Engineer: Which surface does this antibody Fv cover on its target, a TonB-dependent receptor from Bacteroidales?

Target sequence: MISGRVISTEKEVVDFATVYLKGTSYGCSTNEKGLYHIQAPAGEYTLVVTAVGYKTVERKVRLIADDRVKENLVIAPLVTELGEVTVTTSGVSESINPHSMP

Starting heavy and light chains: VH: EVQLVESGGGLVQPGGSLRLSCAASGFTFSTANMHWVRQAPGKGLEWVAGIWLNMDSTYYADSVKGRFTISADTSKNTAYLQMNSLRAEDTAVYYCARLPQGPGPKDDYWGQGTLVTVSS VL: DIQMTQSPSSLSASVGDRVTITCRASQFVNSDHLAWYQQKPGKAPKLLIYGASSLQSGVPSRFSGSGSGTDFTLTISSLQPEDFATYYCQQSFSKPFTFGQGTKVEIK

This is the structural model for those sequences.
């Protein structure tokens, strides 16, 4: 079992982040406390965290049979509102901001 | 072999209640995510609710929030959808499903569906 | 909520045609969480593409997916008679999960 908490670099709990083992169907979403746990067979994996508004994080983990591995994960916000914005430049510039405009 | 079998559909009057069941086998149920997806006759797919059993977390579409409750009994390997205050627009085939999470090979398991008809 | 909008709503094409179906998200969707499904009448949906571009096991190679961000595409390189179905995109990046409204493909 792999378990832990997902927080941001600003020390905020990240609700509904997806935490999964790359190339497998093993994974879960974090709850409102940022907690996750994943039951998987023994092996070596790449643990992946994705969340709306955050950079994806990958971390190598090793799971030994019947062991519990704790992996607390820190994820960074995308550094700008424009980091996720698509801009069309064919003579007209568009800015799409998926976050609310301040 | 993964199997999902829905039951509990039927005809009900507006304002009534119905409980759907999804009997599951062929995977570790206690740590699974389970979903209900509905399809009104001649219409598209609509995600209704999900439960992440390993985190005891539930989520709902806005159209059913406050009226529907997803739950599970791990001793019976069964997920449930309690549907209260039913409306005509809730008429649909209801599927229980396991859906993909991330880019890995693939939770793609669906039941046959169970029909819920809400009609006066 | 992330709304998924498919285009076209329906199309008719001949066997052997190249068919392209688009899916536009109302907000950024990480490609890892974009899927395409096929549904034949009276049947449950079947996964074709996961992670925007990865082909599910057992799905013919004439199916392919592409795109990122807000714009995603399903392509059938040479339409076959058994490809008569409705196709849905689906995002699992943000709750609630959402499907596109569907694209019905009819064979001429």
């Amino acid at each position: 079992m792999i378990s832990g908490r997902v927080i941001s670099t600003e020390k905020e709990v990240v609700d509904f982040a997806t935490v999964y083992l790359k190339g497998t169907s093993y994974g879960c979403s974090t709850n409102e406390k940022g907690l996750y746990h994943i039951q998987a067979p023994a092996g070596e994996y790449t643990l992946v965290v994705t969340a709306v508004g955050y950079k994806t994080v990958e971390r190598k983990v090793r799971l030994i049979a019947d062991d519990r591995v704790k992996e607390n994960l820190v994820i960074a916000p995308l550094v700008t509102e424009l980091g996720e914005v698509t801009v069309t430049t064919s003579g007209v510039s568009e800015s799409i901001n998926p976050h609310s405009m301040p | 072999e993964v199997q999902l079998v829905e039951s509990g559909g039927g005809l009900v009057q507006p304002g009534g209640s119905l409980r759907l069941s999804c009997a599951a086998s062929g995977f570790t149920f206690s740590t699974a995510n389970m979903h209900w997806v509905r399809q009104a006759p001649g219409k598209g797919l609509e995600w209704v609710a999900g439960i992440w059993l390993n985190m005891d977390s539930t989520y709902y579409a806005d159209s059913v929030k406050g009226r529907f409750t997803i739950s599970a009994d791990t001793s019976k390997n069964t997920a449930y959808l309690q549907m209260n205050s039913l409306r005509a627009e809730d008429t649909a085939v209801y599927y229980c499903a396991r859906l993909p999470q991330g880019p890995g090979p693939k939770d793609d398991y669906w039941g046959q569906g169970t029909l819920v008809t809400v009609s006066s | 909520d992330i709304q998924m909008t498919q285009s076209p709503s329906s199309l008719s094409a001949s066997v052997g045609d190249r068919v392209t179906i688009t899916c536009r998200a109302s907000q950024f969707v990480n490609s890892d969480h974009l899927a395409w499904y096929q549904q034949k009448p009276g049947k449950a949906p079947k996964l074709l593409i996961y992670g925007a571009s990865s082909l599910q096991s057992g799905v013919p190679s004439r199916f392919s997916g592409s795109g990122s961000g807000t714009d995603f595409t399903l392509t059938i390189s040479s339409l076959q008679p058994e490809d008569f179905a409705t196709y849905y995109c689906q995002q699992s990046f943000s709750k609630p999960f959402t499907f596109g409204q569907g694209t019905k493909v009819e064979i001429k």

Analyst: It covers strands bearing F16, T18, Y20, C28 and T50, plus loops bearing D15 and V52. All structures and outcomes here are computed, not measured. Numbering is sequential along each chain; binder residues are marked heavy or light, and unmarked ones are the target's.

Engineer: The first trial combines heavy N54Q, heavy D107T and light H33L. Heavy N54 hydrogen-bonds to the H37 backbone, heavy D107 grazes S25, and light H33 contacts T18 and hydrogen-bonds to T50. What happens?

Analyst: Predicted binding is greatly reduced, with no reliable pose. Disturbing two hydrogen bonds may be responsible.

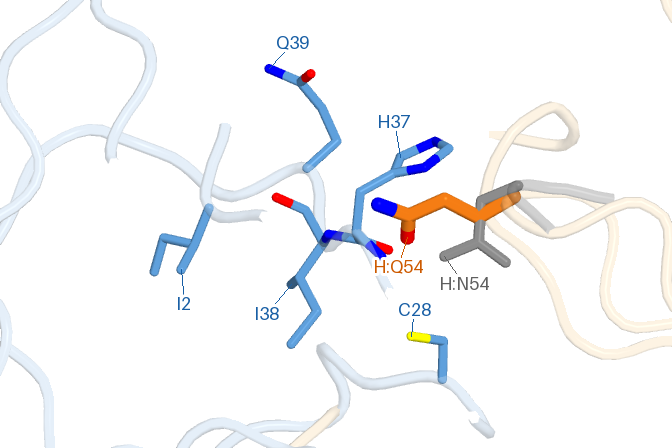
Heavy N54Q overlaid on the starting pose near H37, with the old side chain gray, the new orange and target residues blue. The close-ups each come from a single predicted structure, whose polar contacts are dashed; the description keeps to bonds found in a majority of the models.

Engineer: What about heavy S57R and G104A with light H33A and F93Y? The heavy residues brush N31 and G23/T24 respectively, light H33 meets T18 and T50, and light F93 rests on A51 and V52.

Analyst: The set is predicted to be deleterious. Its placement is uncertain, though alanine would forfeit the T50 hydrogen bond.

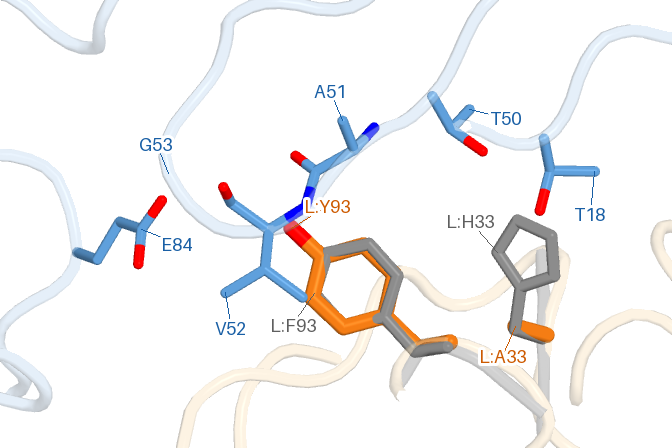
Light F93Y and H33A overlaid on the starting pose near T18, T50 and V52.

Engineer: And heavy Y59A, heavy G102N and light N30D? Heavy Y59 hydrogen-bonds to D15 and contacts F16, heavy G102 skims Y20, and light N30 hydrogen-bonds to T56.

Analyst: A large predicted loss, without a dependable pose. Removing the tyrosine's contacts plausibly contributes.

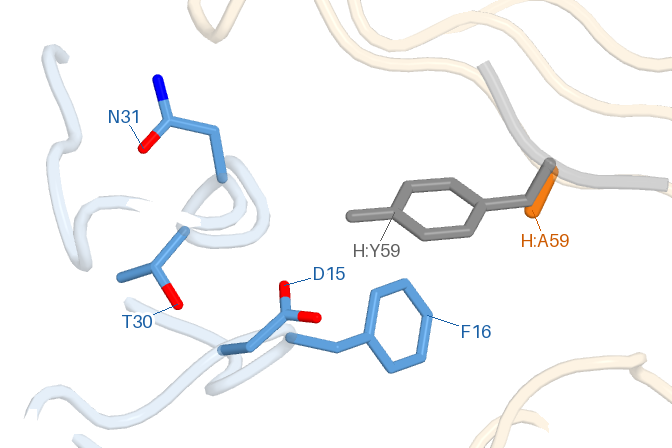
Heavy Y59A overlaid on the starting pose near D15 and F16.

Engineer: Take heavy T31F and G102Y with light D32L and F93W. The heavy residues graze Q39 and Y20 respectively, light D32 hydrogen-bonds to Y20, and light F93 covers A51 and V52.

Analyst: Together they are predicted to be very damaging. No convincing pose emerges, so the cause is unclear.

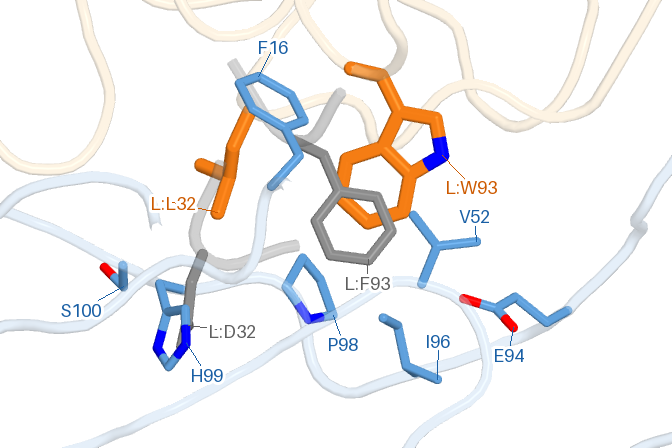
Light F93W and D32L with target F16, V52 and I96.

Engineer: How does heavy N54F fare alone, replacing the H37 backbone's partner?

Analyst: Predicted binding is sharply reduced, and the pose is unreliable. Phenylalanine is bulkier and cannot make that hydrogen bond, suggesting this pose suits a short polar side chain.

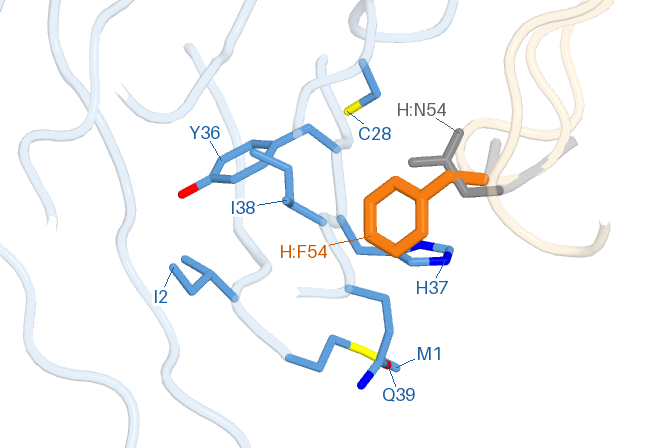
Heavy N54F overlaid on the starting pose near Y36, H37 and I38.

Engineer: Consider heavy M55I, heavy G102F and light K95A. Heavy M55 lies against C28, N31, L35, Y36 and H37, heavy G102 skims Y20, and light K95 salt-bridges D15 and contacts F16.

Analyst: This is predicted to be strongly deleterious, with no trustworthy pose. Losing the salt bridge or methionine's reach could explain it. The starting design remains the current lead.

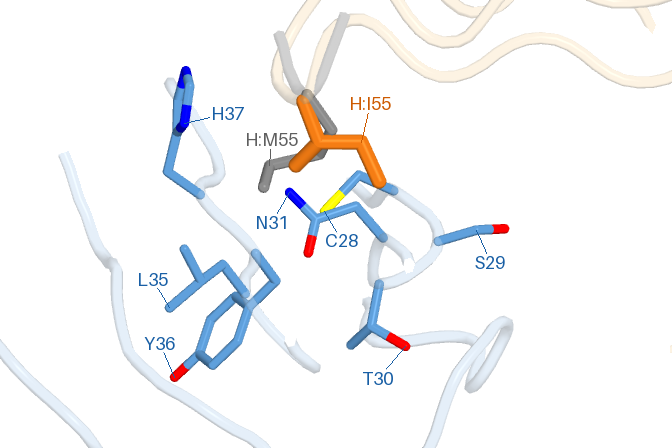
Heavy M55I overlaid on the starting pose near C28, L35 and Y36.

Engineer: What of heavy G102F and P105R with light K95R? Heavy G102 grazes Y20, heavy P105 brushes T24 and S25, and light K95 meets D15 and F16.

Analyst: A large predicted gain makes this the current lead. Heavy F102 spreads across T18, Y20, S25, Y26 and G27, heavy R105 hydrogen-bonds to the S25 backbone, and light R95 preserves the salt bridge and F16 contact. The pose shifts, bringing light F93 onto T50 while heavy W52 and Y59 shed some packing. The ring probably helps by burying surface that glycine leaves open, though no mutation is isolated.

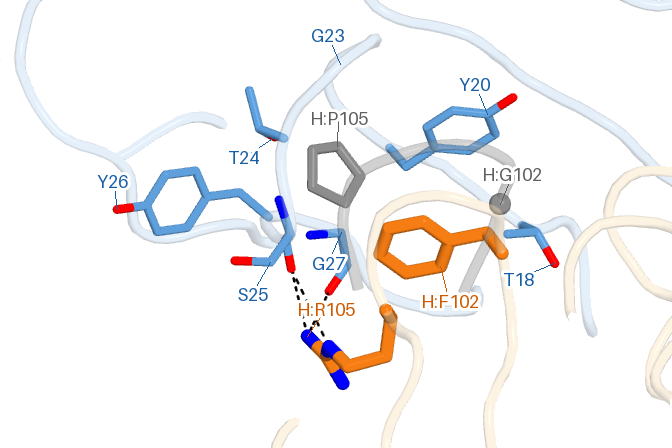
Heavy G102F and P105R with target T18, Y20, S25 and G27.

Engineer: From there, what about heavy F102W with light D32L and F93A? Heavy F102 covers the Y20 patch, light D32 hydrogen-bonds to Y20, and light F93 covers T50, A51 and V52.

Analyst: Predicted binding is much reduced. Tryptophan keeps the patch and hydrogen-bonds to the T24 backbone, but leucine merely leans on Y20 and alanine scarcely reaches V52. The light-chain losses seem the likelier cause.

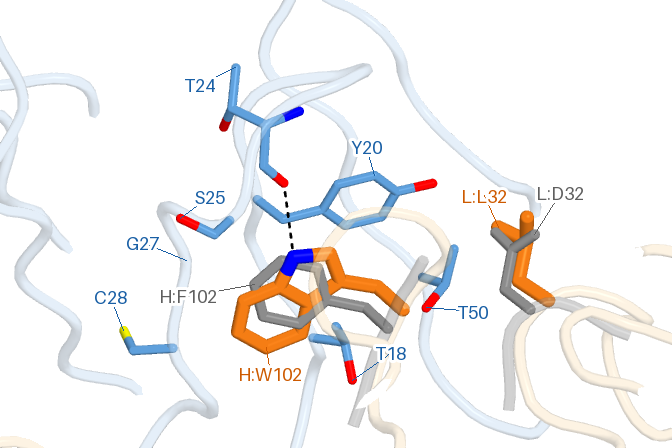
Heavy F102W and light D32L with target T18, Y20 and T24.

Engineer: And heavy F102Y, P103I and G104S with light R95K? Heavy F102 and P103 both contact Y20, heavy G104 grazes T24 and S25, and light R95 pairs with D15.

Analyst: They are predicted to be highly damaging, leaving no credible pose. Replacing neighbouring proline and glycine may reshape CDR-H3.

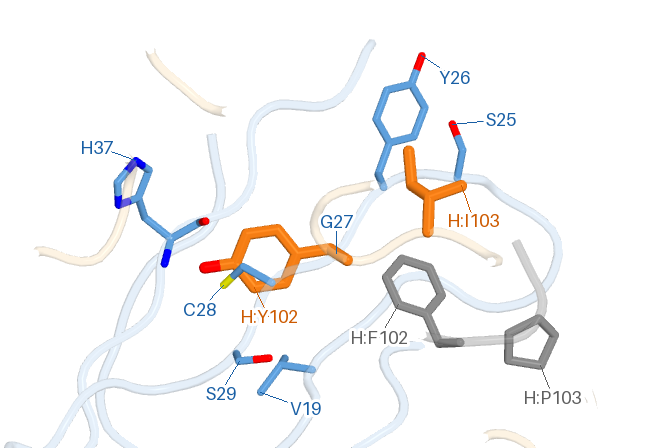
Heavy F102Y and P103I overlaid on the earlier pose near Y26, G27 and C28.

Engineer: Light P96 has no lasting target contact. What does light P96S do?

Analyst: It is predicted to be beneficial and joins the current lead. Serine makes no steady contact either, but heavy W52 regains its S29 hydrogen bond and heavy Y59 engages D15 and F16. Perhaps a more flexible CDR-L3 lets nearby residues settle.

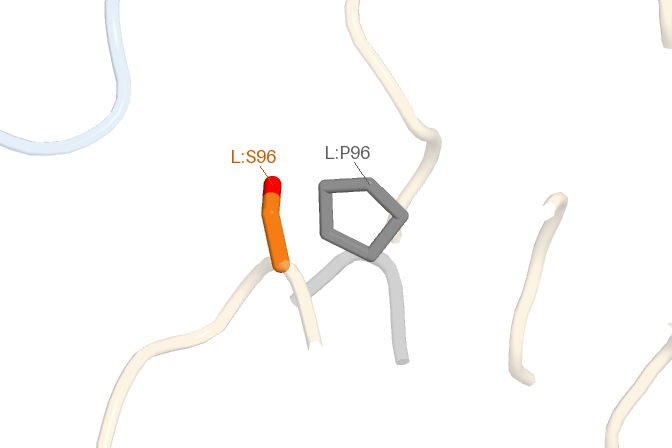
Light P96S, with no target residue close enough to draw.

Engineer: Now heavy Y59R and D108S with light H33F and F97Y? Heavy Y59 meets D15 and F16, heavy D108 lacks steady contacts, light H33 meets T18 and T50, and light F97 touches F16.

Analyst: The combination is predicted to be advantageous, and the current lead takes all four. Heavy R59 salt-bridges D15 and hydrogen-bonds to the T30 backbone, while heavy S108 stays clear. Light F33 lies on T18 and T50, light N30 picks up the T50 hydrogen bond, and light Y97 keeps F16. Added charge pairing may outweigh losses such as heavy W52's bond to S29, but credit cannot be divided.

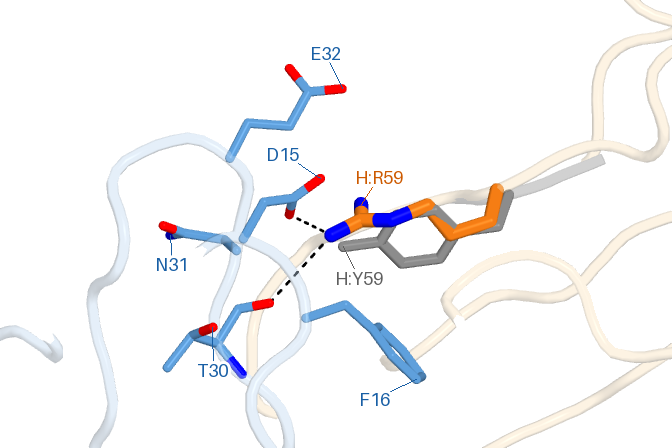
Heavy Y59R with target D15, F16 and T30.

Engineer: Heavy M55 now rests on C28, L35 and Y36. How does heavy M55I fare alone?

Analyst: It brings a predicted loss. Isoleucine contacts S29 and N31 instead, and heavy R59 loses T30. The shorter, branched chain apparently cannot reach methionine's site.

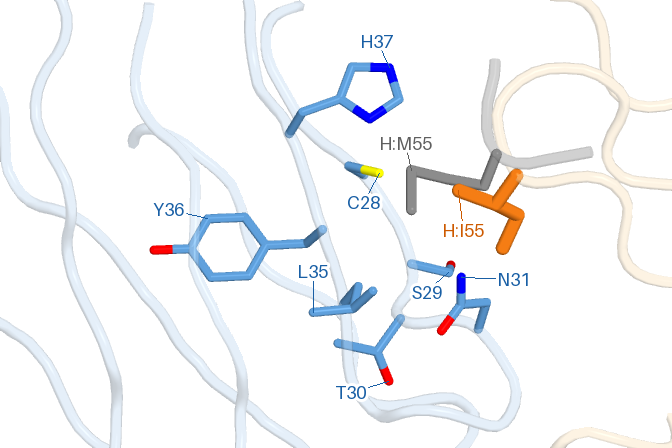
Heavy M55I with target C28, S29, N31 and L35.

Engineer: What about heavy F102V and R105N with light D32N and S94A? Heavy F102 covers its patch, heavy R105 bonds to the S25 backbone, light D32 bonds to Y20, and light S94 brushes F16 and V52.

Analyst: Predicted binding is reduced. Valine retains only T18 and G27, both asparagines lose their predecessors' hydrogen bonds, and alanine changes little. Thinner coverage around Y20 and S25 is the likely cost.

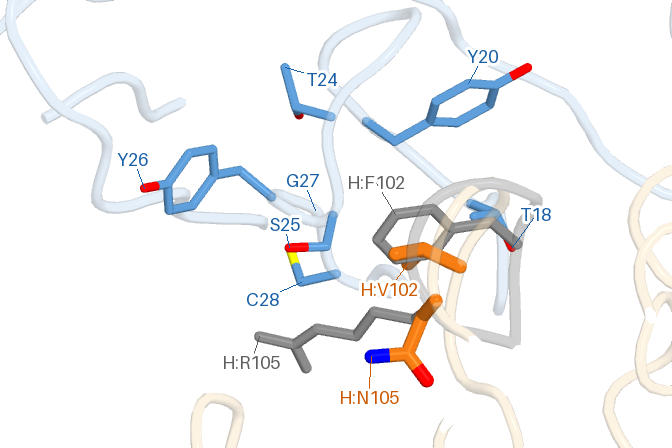
Heavy F102V and R105N with target T18, Y20, S25 and G27.

Engineer: And heavy M55Q, at that site against C28, L35 and Y36?

Analyst: It is predicted to be deleterious. Glutamine keeps C28 and hydrogen-bonds to the S29 backbone, but leaves L35 and Y36, and heavy R59 again loses T30. With isoleucine, this suggests that both length and hydrophobicity matter.

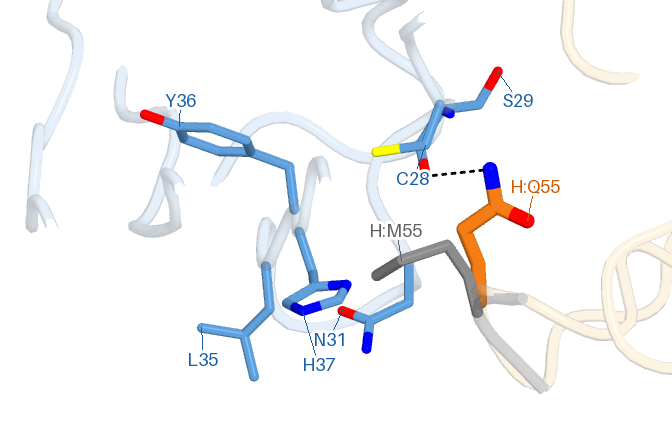
Heavy M55Q with target C28, S29, L35 and Y36.

Engineer: Take heavy R105D with light N30V, F93Y and R95P. The old residues respectively bond to the S25 backbone, bond to T50, cover T50 through V52, and salt-bridge D15.

Analyst: The predicted loss is large. Aspartate and valine make only glancing contacts, proline keeps F16 without the salt bridge, and light Y97 leaves F16. Light Y93 trades T50 for a hydrogen bond to the A51 backbone, probably too little to replace three polar links.

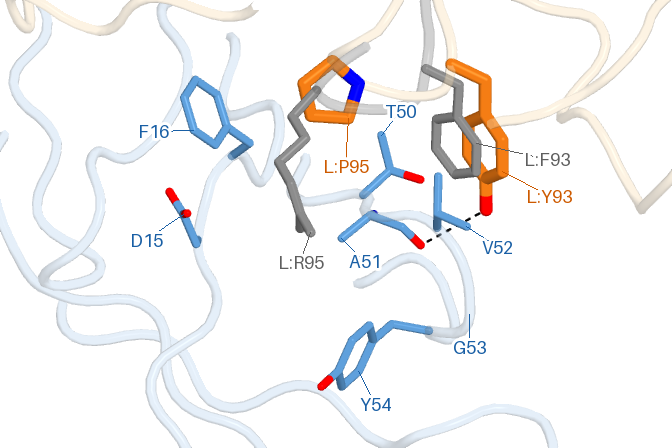
Light F93Y and R95P with target D15, F16, A51 and V52.

Engineer: Heavy W52 sits against F16. What does heavy W52L do?

Analyst: It is predicted to be damaging. Leucine touches S29 instead, and light D32 loses its Y20 hydrogen bond. Reaching F16 from here seems to take a larger side chain.

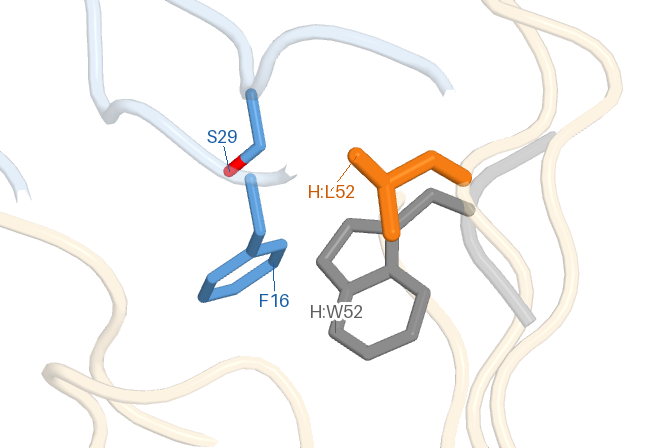
Heavy W52L with target F16 and S29.

Engineer: Which design is best overall?

Analyst: The current lead, with heavy Y59R, G102F, P105R and D108S and light H33F, K95R, P96S and F97Y. Its modelled interface is confident, and predicted binding is greatly improved over the start.

Its sequence is: VH: EVQLVESGGGLVQPGGSLRLSCAASGFTFSTANMHWVRQAPGKGLEWVAGIWLNMDSTRYADSVKGRFTISADTSKNTAYLQMNSLRAEDTAVYYCARLPQFPGRKDSYWGQGTLVTVSS VL: DIQMTQSPSSLSASVGDRVTITCRASQFVNSDFLAWYQQKPGKAPKLLIYGASSLQSGVPSRFSGSGSGTDFTLTISSLQPEDFATYYCQQSFSRSYTFGQGTKVEIK

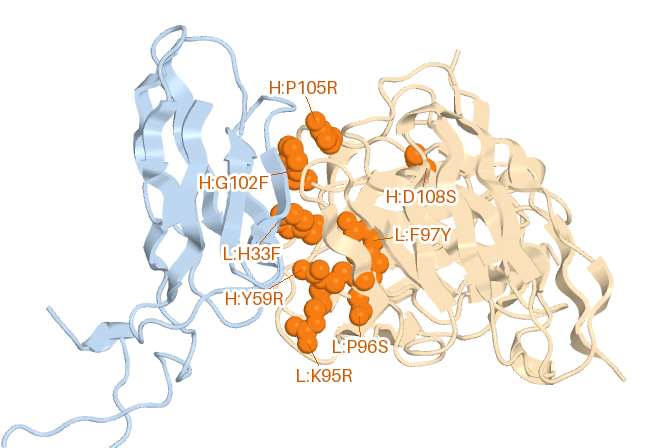
The final complex, with the target pale blue, the binder pale orange and mutated side chains as orange spheres.

Engineer: So what does this target want?

Analyst: The predictions favor aromatic cover: heavy F102 over T18, Y20 and S25 through G27, heavy W52 and light Y97 on F16, and light F33 and F93 around T50. Long, hydrophobic heavy M55 suits C28, L35 and Y36. Positive charges at heavy 59 and light 95 pair with D15, while heavy R105, light D32 and light N30 hydrogen-bond to S25, Y20 and T50. Serine is preferred to proline at light 96.

Single mutations argue against leucine at heavy 52, phenylalanine at heavy 54, and isoleucine or glutamine at heavy 55. Combined trials suggest, less firmly, avoiding smaller replacements for the aromatic rings, removal of the polar partners, and changes to heavy P103 and G104.